# A nanobody against a Rap1a immunity protein domain

A lone histidine marked this site on the target, a Rap1a immunity protein domain-containing protein from Variovorax. It lay in a loop between two helical stretches, facing the framework of a 124-residue nanobody. All structures and binding effects described here were predicted by computer, not measured at the bench.

Target sequence: MPRFHRMFGLLLALAMVSGAAQANTNGNELLAWLGGANQERADALRYIDGVVDGIAVGSQTAGKETVCLPAGVNLGQIADLVAQDIRRTPATRHLDAYVLIYASLVNTWPCKPSN

Starting nanobody: QVQLVESGGSLVQPGGSLRLSCAASGRTSDIFVMGWFRQAPGKEREFVAAIALELDIINYADSAKGRFTLSRDNTKNTVYLQMNSLKPDDTAVYYCAAFTLNREDPDELFKGYWGQGTQVTVSS

Modelled complex:
């Protein structure tokens, strides 16, 4: 249940399911979501899925692929990887979560050899 | 492999402005993130601002929003921190940091490089 003080705001804006706040989510907030209850974890997985889709669209638009996911990689595996990487690098947890997701994926599954 | 040289730290009056610079050299094409951290006496080092270079995405700490602006030159080897409306609480050593993707150690996503720091003092 949302707080009663903000209930009508939440009822009016189903799209307000923190859309703007989701765009500004940082690594600390993503970790908290992933470790939370069923709804929080589901929200985090949906966010990560959207970021993965955005990376694919961006690559197609730019005509340059940087992340090459192997066949059979699923969203749960990606979420586990991302959470682990963010946990291990405290100095960068304040960055936007999608920057950190991209870093994890491009480091783990690059499309081209590193220099 | 990456060397960072900061400059621009100075003594300024409250309300004043200052521009810090950080020039990167070495294997600069490997840098994923560049930015600024600061450490006041007796406090832990804290994040100020950073840019994810390939993505051109800038993040600011709450204490910096609206007063500080992170930018870079066209070579992407130098970042700047324009600090406006300076307060005594901004007094600290400011460190430039660069983070490269760490493909050699699977237990860490980034390898971090740090400059020697530049002193900013806000006092009348």
């Amino acid at each position: 249940m949302p707080r009663f003080h903000r209930m009508f705001g939440l009822l009016l804006a189903l799209a307000m399911v923190s859309g703007a706040a989701q765009a500004n989510t940082n690594g600390n907030e993503l970790l908290a979501w992933l470790g939370g209850a069923n709804q929080e974890r589901a929200d985090a997985l949906r966010y990560i899925d959207g970021v993965v889709d955005g990376i694919a669209v961006g690559s197609q638009t730019a005509g340059k692929e940087t992340v090459c996911l192997p066949a059979g990689v699923n969203l749960g595996q990606i979420a586990d990887l991302v959470a682990q990487d963010i946990r291990r690098t405290p100095a960068t947890r304040h960055l936007d979560a999608y920057v950190l997701i991209y870093a994890s994926l491009v480091n783990t599954w690059p499309c081209k050899p590193s220099n | 492999q990456v060397q960072l040289v900061e400059s621009g730290g100075s003594l300024v009056q409250p309300g004043g402005s200052l521009r810090l610079s950080c020039a990167a050299s070495g294997r600069t094409s490997d840098i994923f993130v560049m930015g600024w951290f600061r450490q006041a006496p007796g406090k832990e080092r804290e994040f100020v601002a950073a840019i994810a270079l390939e993505l051109d995405i800038i993040n600011y700490a709450d204490s910096a929003k609206g007063r500080f602006t992170l930018s870079r030159d066209n070579t992407k080897n130098t970042v700047y921190l324009q600090m406006n409306s300076l307060k005594p609480d901004d007094t600290a050593v400011y460190y430039c940091a660069a983070f490269t993707l760490n493909r050699e150690d699977p237990d860490e996503l980034f390898k971090g490089y740090w400059g020697q720091g530049t002193q900013v003092t806000v006092s009348s």

Numbering runs sequentially along each chain, without an antibody scheme. Mutations always refer to the binder, and each candidate was built on and compared with the baseline, the best design so far.

## The CDR2 face and the CDR3 rim

The first candidate, L55F/P106R/D107S, outperformed the starting design in silico and became the baseline. In CDR2, F55 kept leucine's packing on target V99 and Y102 and added Y98. In CDR3, R106 retained a backbone hydrogen bond to target R88 while gaining a salt bridge to D85 and a hydrogen bond to T108. Binder S107 gave up aspartate's salt bridge to target R88. This comparison could not apportion the credit.

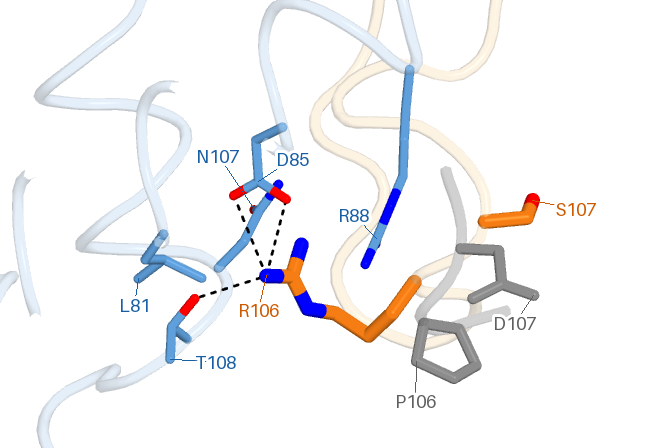
P106R and D107S near target D85, R88 and T108, with old side chains gray, new ones orange and target residues blue. In every panel, a dashed line is a polar contact in that particular model; the text follows the consensus of the predictions, so the two can differ.

I57S/E108A was expected to enhance affinity, and both mutations were carried forward. In CDR2, isoleucine had rested against target D96 and V99, whereas serine hydrogen-bonded to D96, a plausible match for a carboxylate. CDR3 position 108 only grazed the target before and after. Either mutation could have contributed.

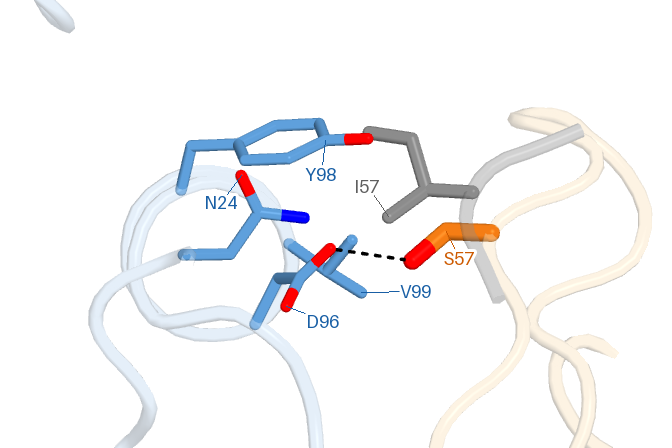
I57S beside target D96, Y98 and V99.

The reversion F55L underperformed in silico. Both side chains touched target Y98, V99 and Y102, but with leucine, binder S57 switched its hydrogen bond from target D96 to Y98. The broader phenylalanine ring probably suited this tyrosine-rich patch better, and it stayed.

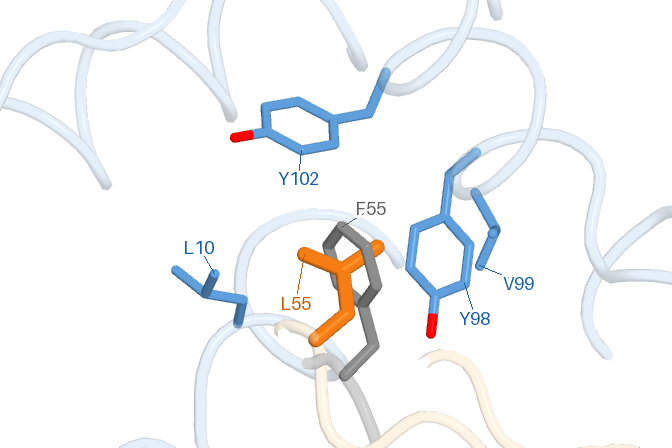
F55L against target Y98, V99 and Y102.

N59I was expected to reduce affinity sharply. This CDR2 asparagine had hydrogen-bonded to the backbone of target H94 and D96 and to the D96 side chain, while packing on H94 and L95. Isoleucine merely lay against D96. Its side chain can neither donate nor accept hydrogen bonds, which likely explained the loss.

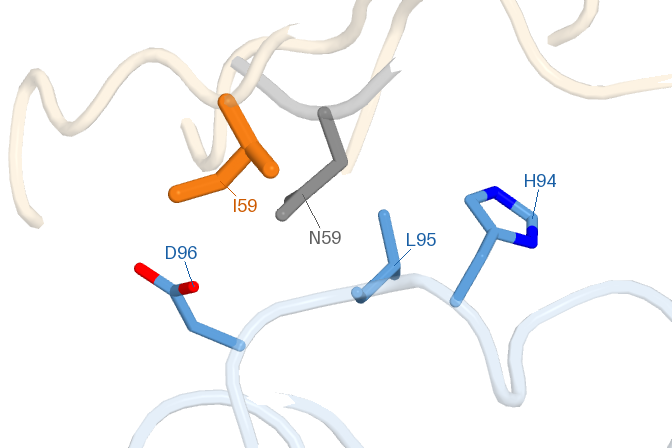
N59I at target H94, L95 and D96.

## CDR3 and the target's helices

With F110W, the candidate underperformed in silico. Phenylalanine had packed among target T89, T92, L100 and A103. Tryptophan added a hydrogen bond to T92 but lost L100, and binder R106 lost its links to target D85 and T108. The larger ring may have fitted this recess poorly.

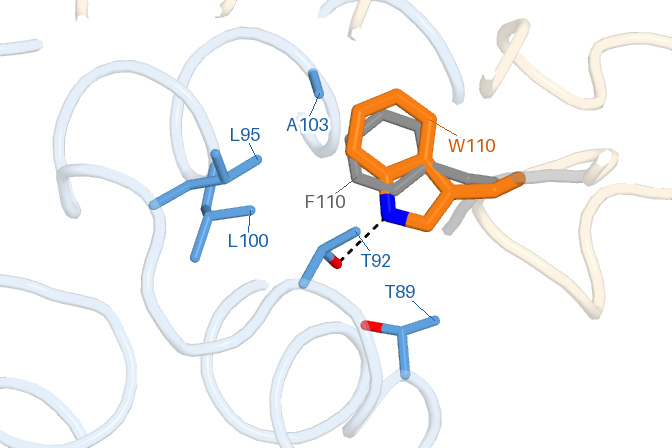
F110W among target T89, T92, L100 and A103.

L101E/S107D/L109F fell far below the baseline in silico. Binder L101 had packed on target A103, V106 and N107, while glutamate scarcely reached the last two. Binder F109 kept much of leucine's packing but lost target L100 and backbone hydrogen bonds to T89 and N107. Binder D107 gained a backbone hydrogen bond to target R88. Placing a charge at a largely nonpolar patch was one possible cause among the three changes.

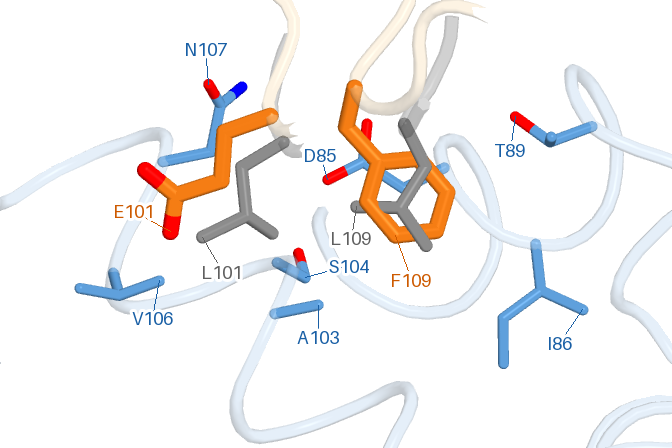
L109F and L101E near target D85, T89, A103, V106 and N107.

A large reduction in affinity was expected for F32W/F55W/L109Q. The tryptophans, in CDR1 and CDR2, kept the same partners as the phenylalanines they replaced. Binder Q109 hydrogen-bonded to target S104 and the L100 backbone, but lost leucine's packing on T89, L100 and S104. Polar bonds may have been a poor exchange for that packing, although no mutation was isolated here.

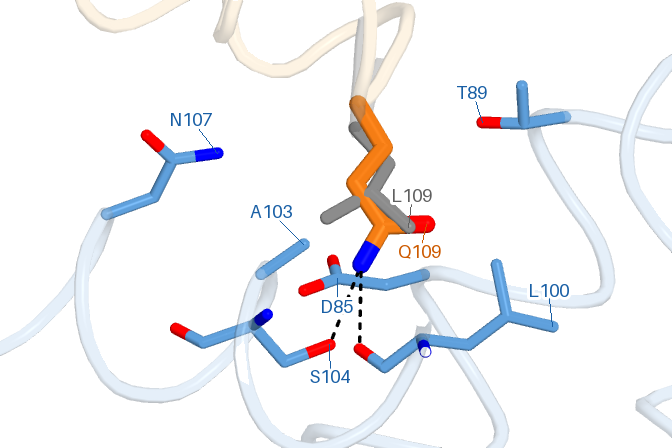
L109Q among target T89, L100, A103 and S104.

N102S performed about level with the baseline in silico and was not retained. Both side chains at this CDR3 position only brushed target N107, so there was apparently little to gain or lose.

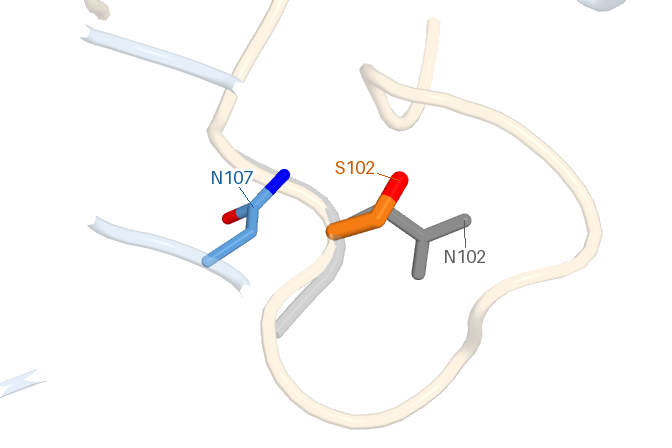
N102S beside target N107.

The reversion R106P likewise left expected affinity essentially unchanged, and arginine stayed. Proline kept the backbone hydrogen bond to target R88 but lost the contacts with D85, N107 and T108. Exposed polar contacts compete with water and often yield little, which suggested that the first candidate's gain had come from its other mutations.

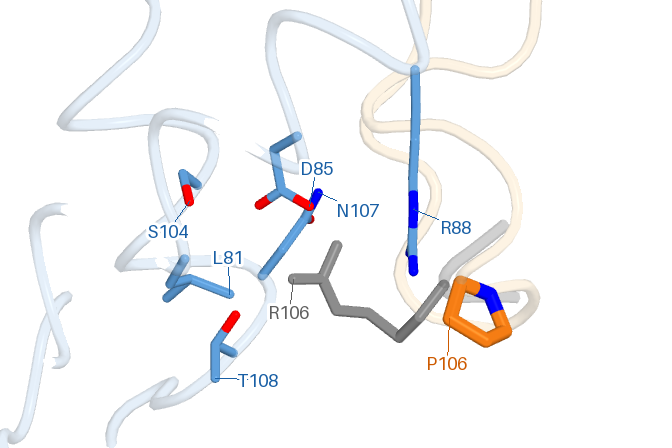
R106P near target D85, R88, N107 and T108.

## The histidine loop and CDR1

N59G/F99V underperformed severely in silico. No reliable bound arrangement emerged, so new contacts could not be read. Glycine removed the side chain that had bonded to target H94 and D96, while valine replaced the CDR3 ring that had covered target A91 and T92. Both changes could have weakened the grip on this loop.

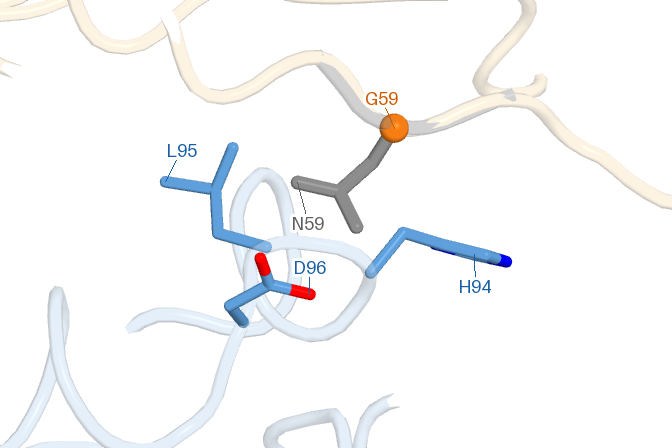
N59G by target H94, L95 and D96, with the variant overlaid on the earlier design's pose.

For E54F/N59E, affinity was expected to drop steeply. In CDR2, E54 had made no consistent contact, and phenylalanine now packed on target Y102. Binder E59, however, replaced asparagine's hydrogen bonds with a negative charge close to target D96. Repulsion and lost bonds probably outweighed any benefit of the added ring.

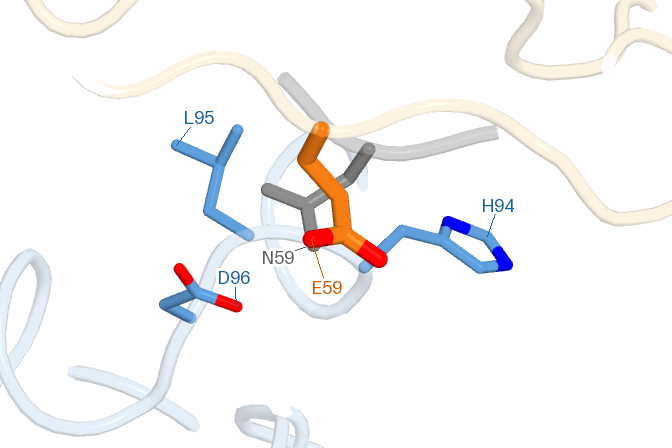
N59E facing target H94, L95 and D96.

F32W on its own outperformed the baseline in silico and was adopted. The CDR1 ring kept target Y102 and A103 and exchanged V99 for V106, farther along the helix. Binder N102 gained a backbone hydrogen bond to target N107, although binder L101 and L109 lost some packing. The wider indole may have covered this helical face better. The earlier triple's decline therefore pointed toward F55W, L109Q or the combination.

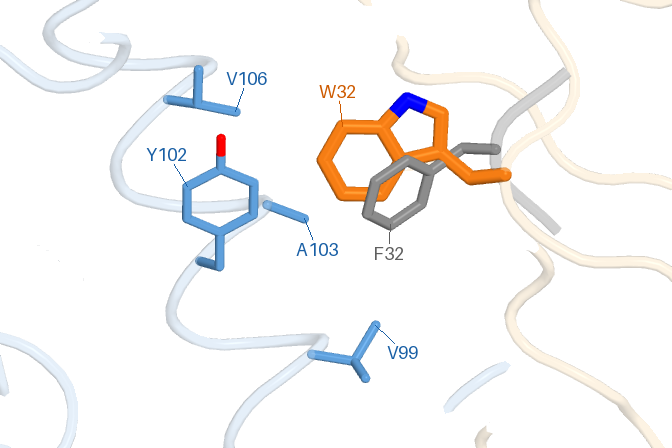
F32W along target V99, Y102, A103 and V106.

N59M was expected to reduce affinity greatly. Methionine packed on target L95 and D96 but made none of asparagine's hydrogen bonds, and binder S57 also lost its bond to D96. As with isoleucine, nonpolar contact seemed unable to replace the polar network.

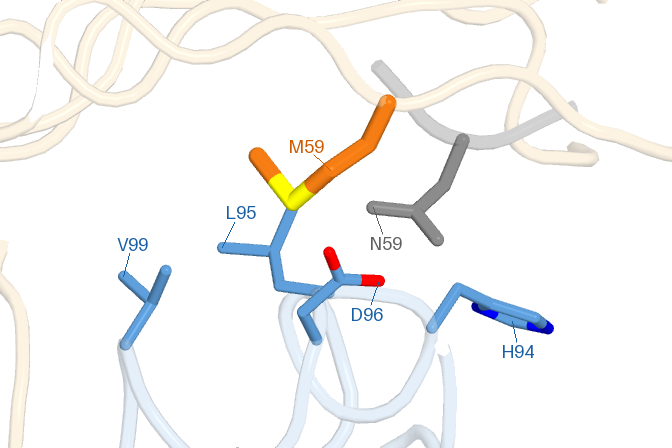
N59M beside target H94, L95 and D96.

The pair W32Y/S107M underperformed in silico. Tyrosine kept target Y102 and A103, packed on V99 and hydrogen-bonded to its backbone, but lost V106. Binder M107, like serine, scarcely met target R88. The result was consistent with a preference for tryptophan at position 32, though methionine's part remained unresolved.

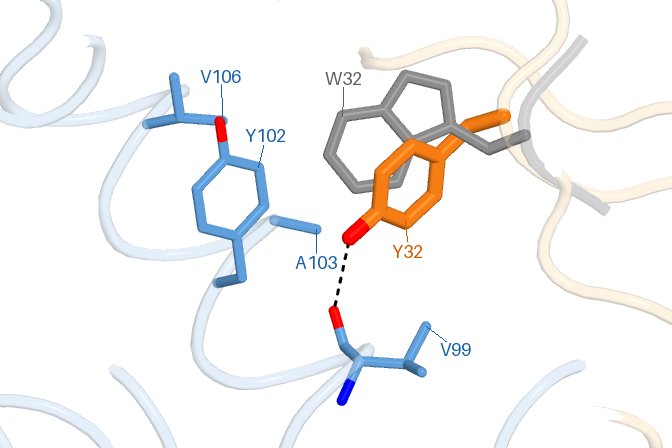
W32Y against target V99, Y102, A103 and V106.

## Contacts across the three CDRs

W32L/N59D/R106Q trailed the baseline by a wide margin in silico. The complex could not be modelled with confidence. Leucine removed the indole from target Y102, A103 and V106, and glutamine replaced the arginine that had bonded to target T108. Aspartate matched asparagine's shape but lacked its hydrogen-bond donor and might have repelled target D96.

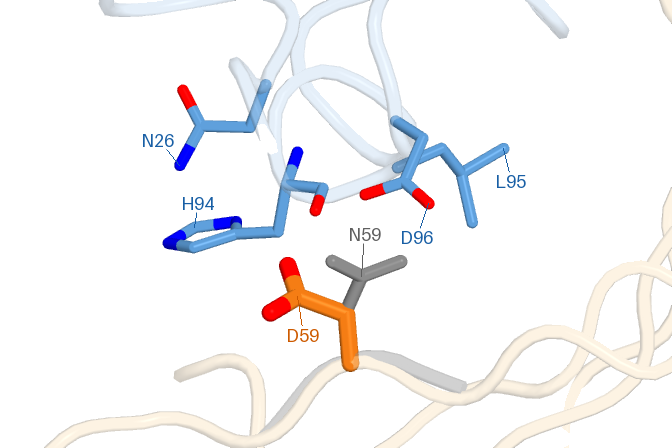
N59D near target H94, L95 and D96, with the variant superimposed on the earlier design's pose.

Expected affinity was much reduced by F55M/N59T/S107G. Binder M55 retained phenylalanine's three partners, and position 107 remained marginal to target R88. Binder T59 only skimmed target H94, L95 and D96, losing asparagine's hydrogen bonds. Those losses were the likeliest cause, suggesting that polarity without the right geometry was insufficient.

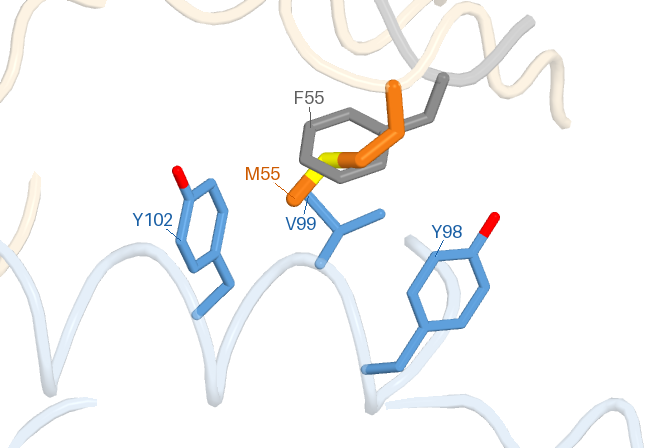
F55M against target Y98, V99 and Y102.

F55I/F99Y/F110L underperformed heavily in silico, with no dependable placement on the target. In the baseline, binder F55 had covered target Y98, V99 and Y102, binder F99 had covered A91 and T92, and binder F110 had covered T89, T92 and A103. Removing two rings and adding a hydroxyl to the third may have disrupted packing, but the effects could not be separated.

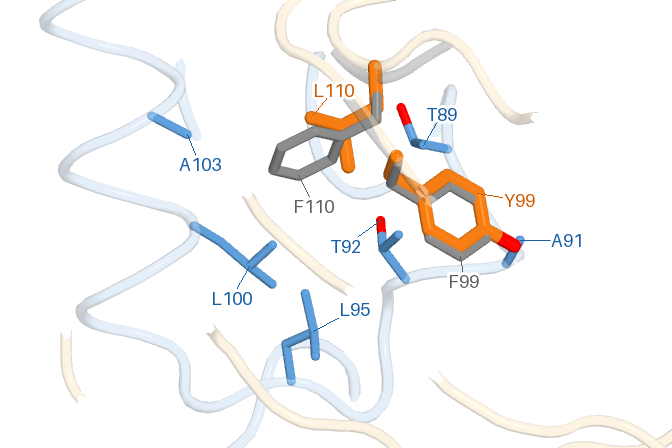
F110L and F99Y near target T89, A91, T92 and A103, with the variant laid over the earlier design's pose.

N59R/N102D/L109A was expected to reduce affinity substantially. Binder R59 formed a salt bridge with target D96 and reached N24, but lost asparagine's bonds to the loop backbone. Binder D102 kept its backbone bond to target N107. Binder A109 still touched target D85 but lost leucine's contacts with T89, A103 and S104. The new salt bridge apparently could not offset these losses.

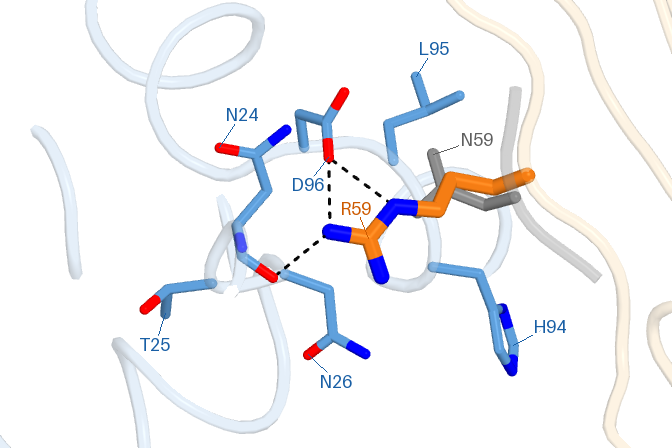
N59R near target N24, H94, L95 and D96.

## The assembled interface

The best design carried F32W/L55F/I57S/P106R/D107S/E108A. It far outperformed the starting nanobody in silico, with a confidently predicted interface.

Final nanobody: QVQLVESGGSLVQPGGSLRLSCAASGRTSDIWVMGWFRQAPGKEREFVAAIALEFDSINYADSAKGRFTLSRDNTKNTVYLQMNSLKPDDTAVYYCAAFTLNREDRSALFKGYWGQGTQVTVSS

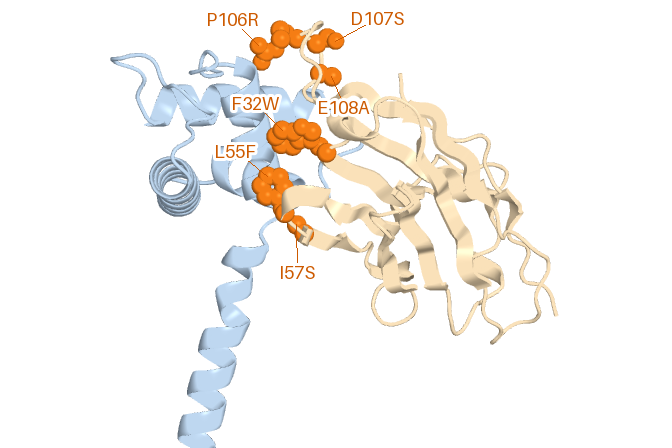
The final complex, with the target pale blue, the binder pale orange and side chains differing from the start as orange spheres.

## What the target wanted

The predictions favored asparagine at binder position 59, hydrogen-bonded to the target's H94–D96 loop, with a small polar S57 alongside. Every candidate replacing N59 fared far worse, although only isoleucine and methionine were tested alone.

Along the helix from target Y98 to V106, the models preferred aromatic cover from binder W32 and F55. Binder F110 did better than tryptophan near target T89 and T92. Binder F99, L101 and L109 supplied further hydrophobic packing, though they were changed only in combinations. Binder positions 102 and 106 tolerated their single substitutions.

The predictions argued against nonpolar or acidic residues facing target D96, against enlarging binder F110, and against trading close packing or backbone hydrogen bonds for new side-chain hydrogen bonds or salt bridges.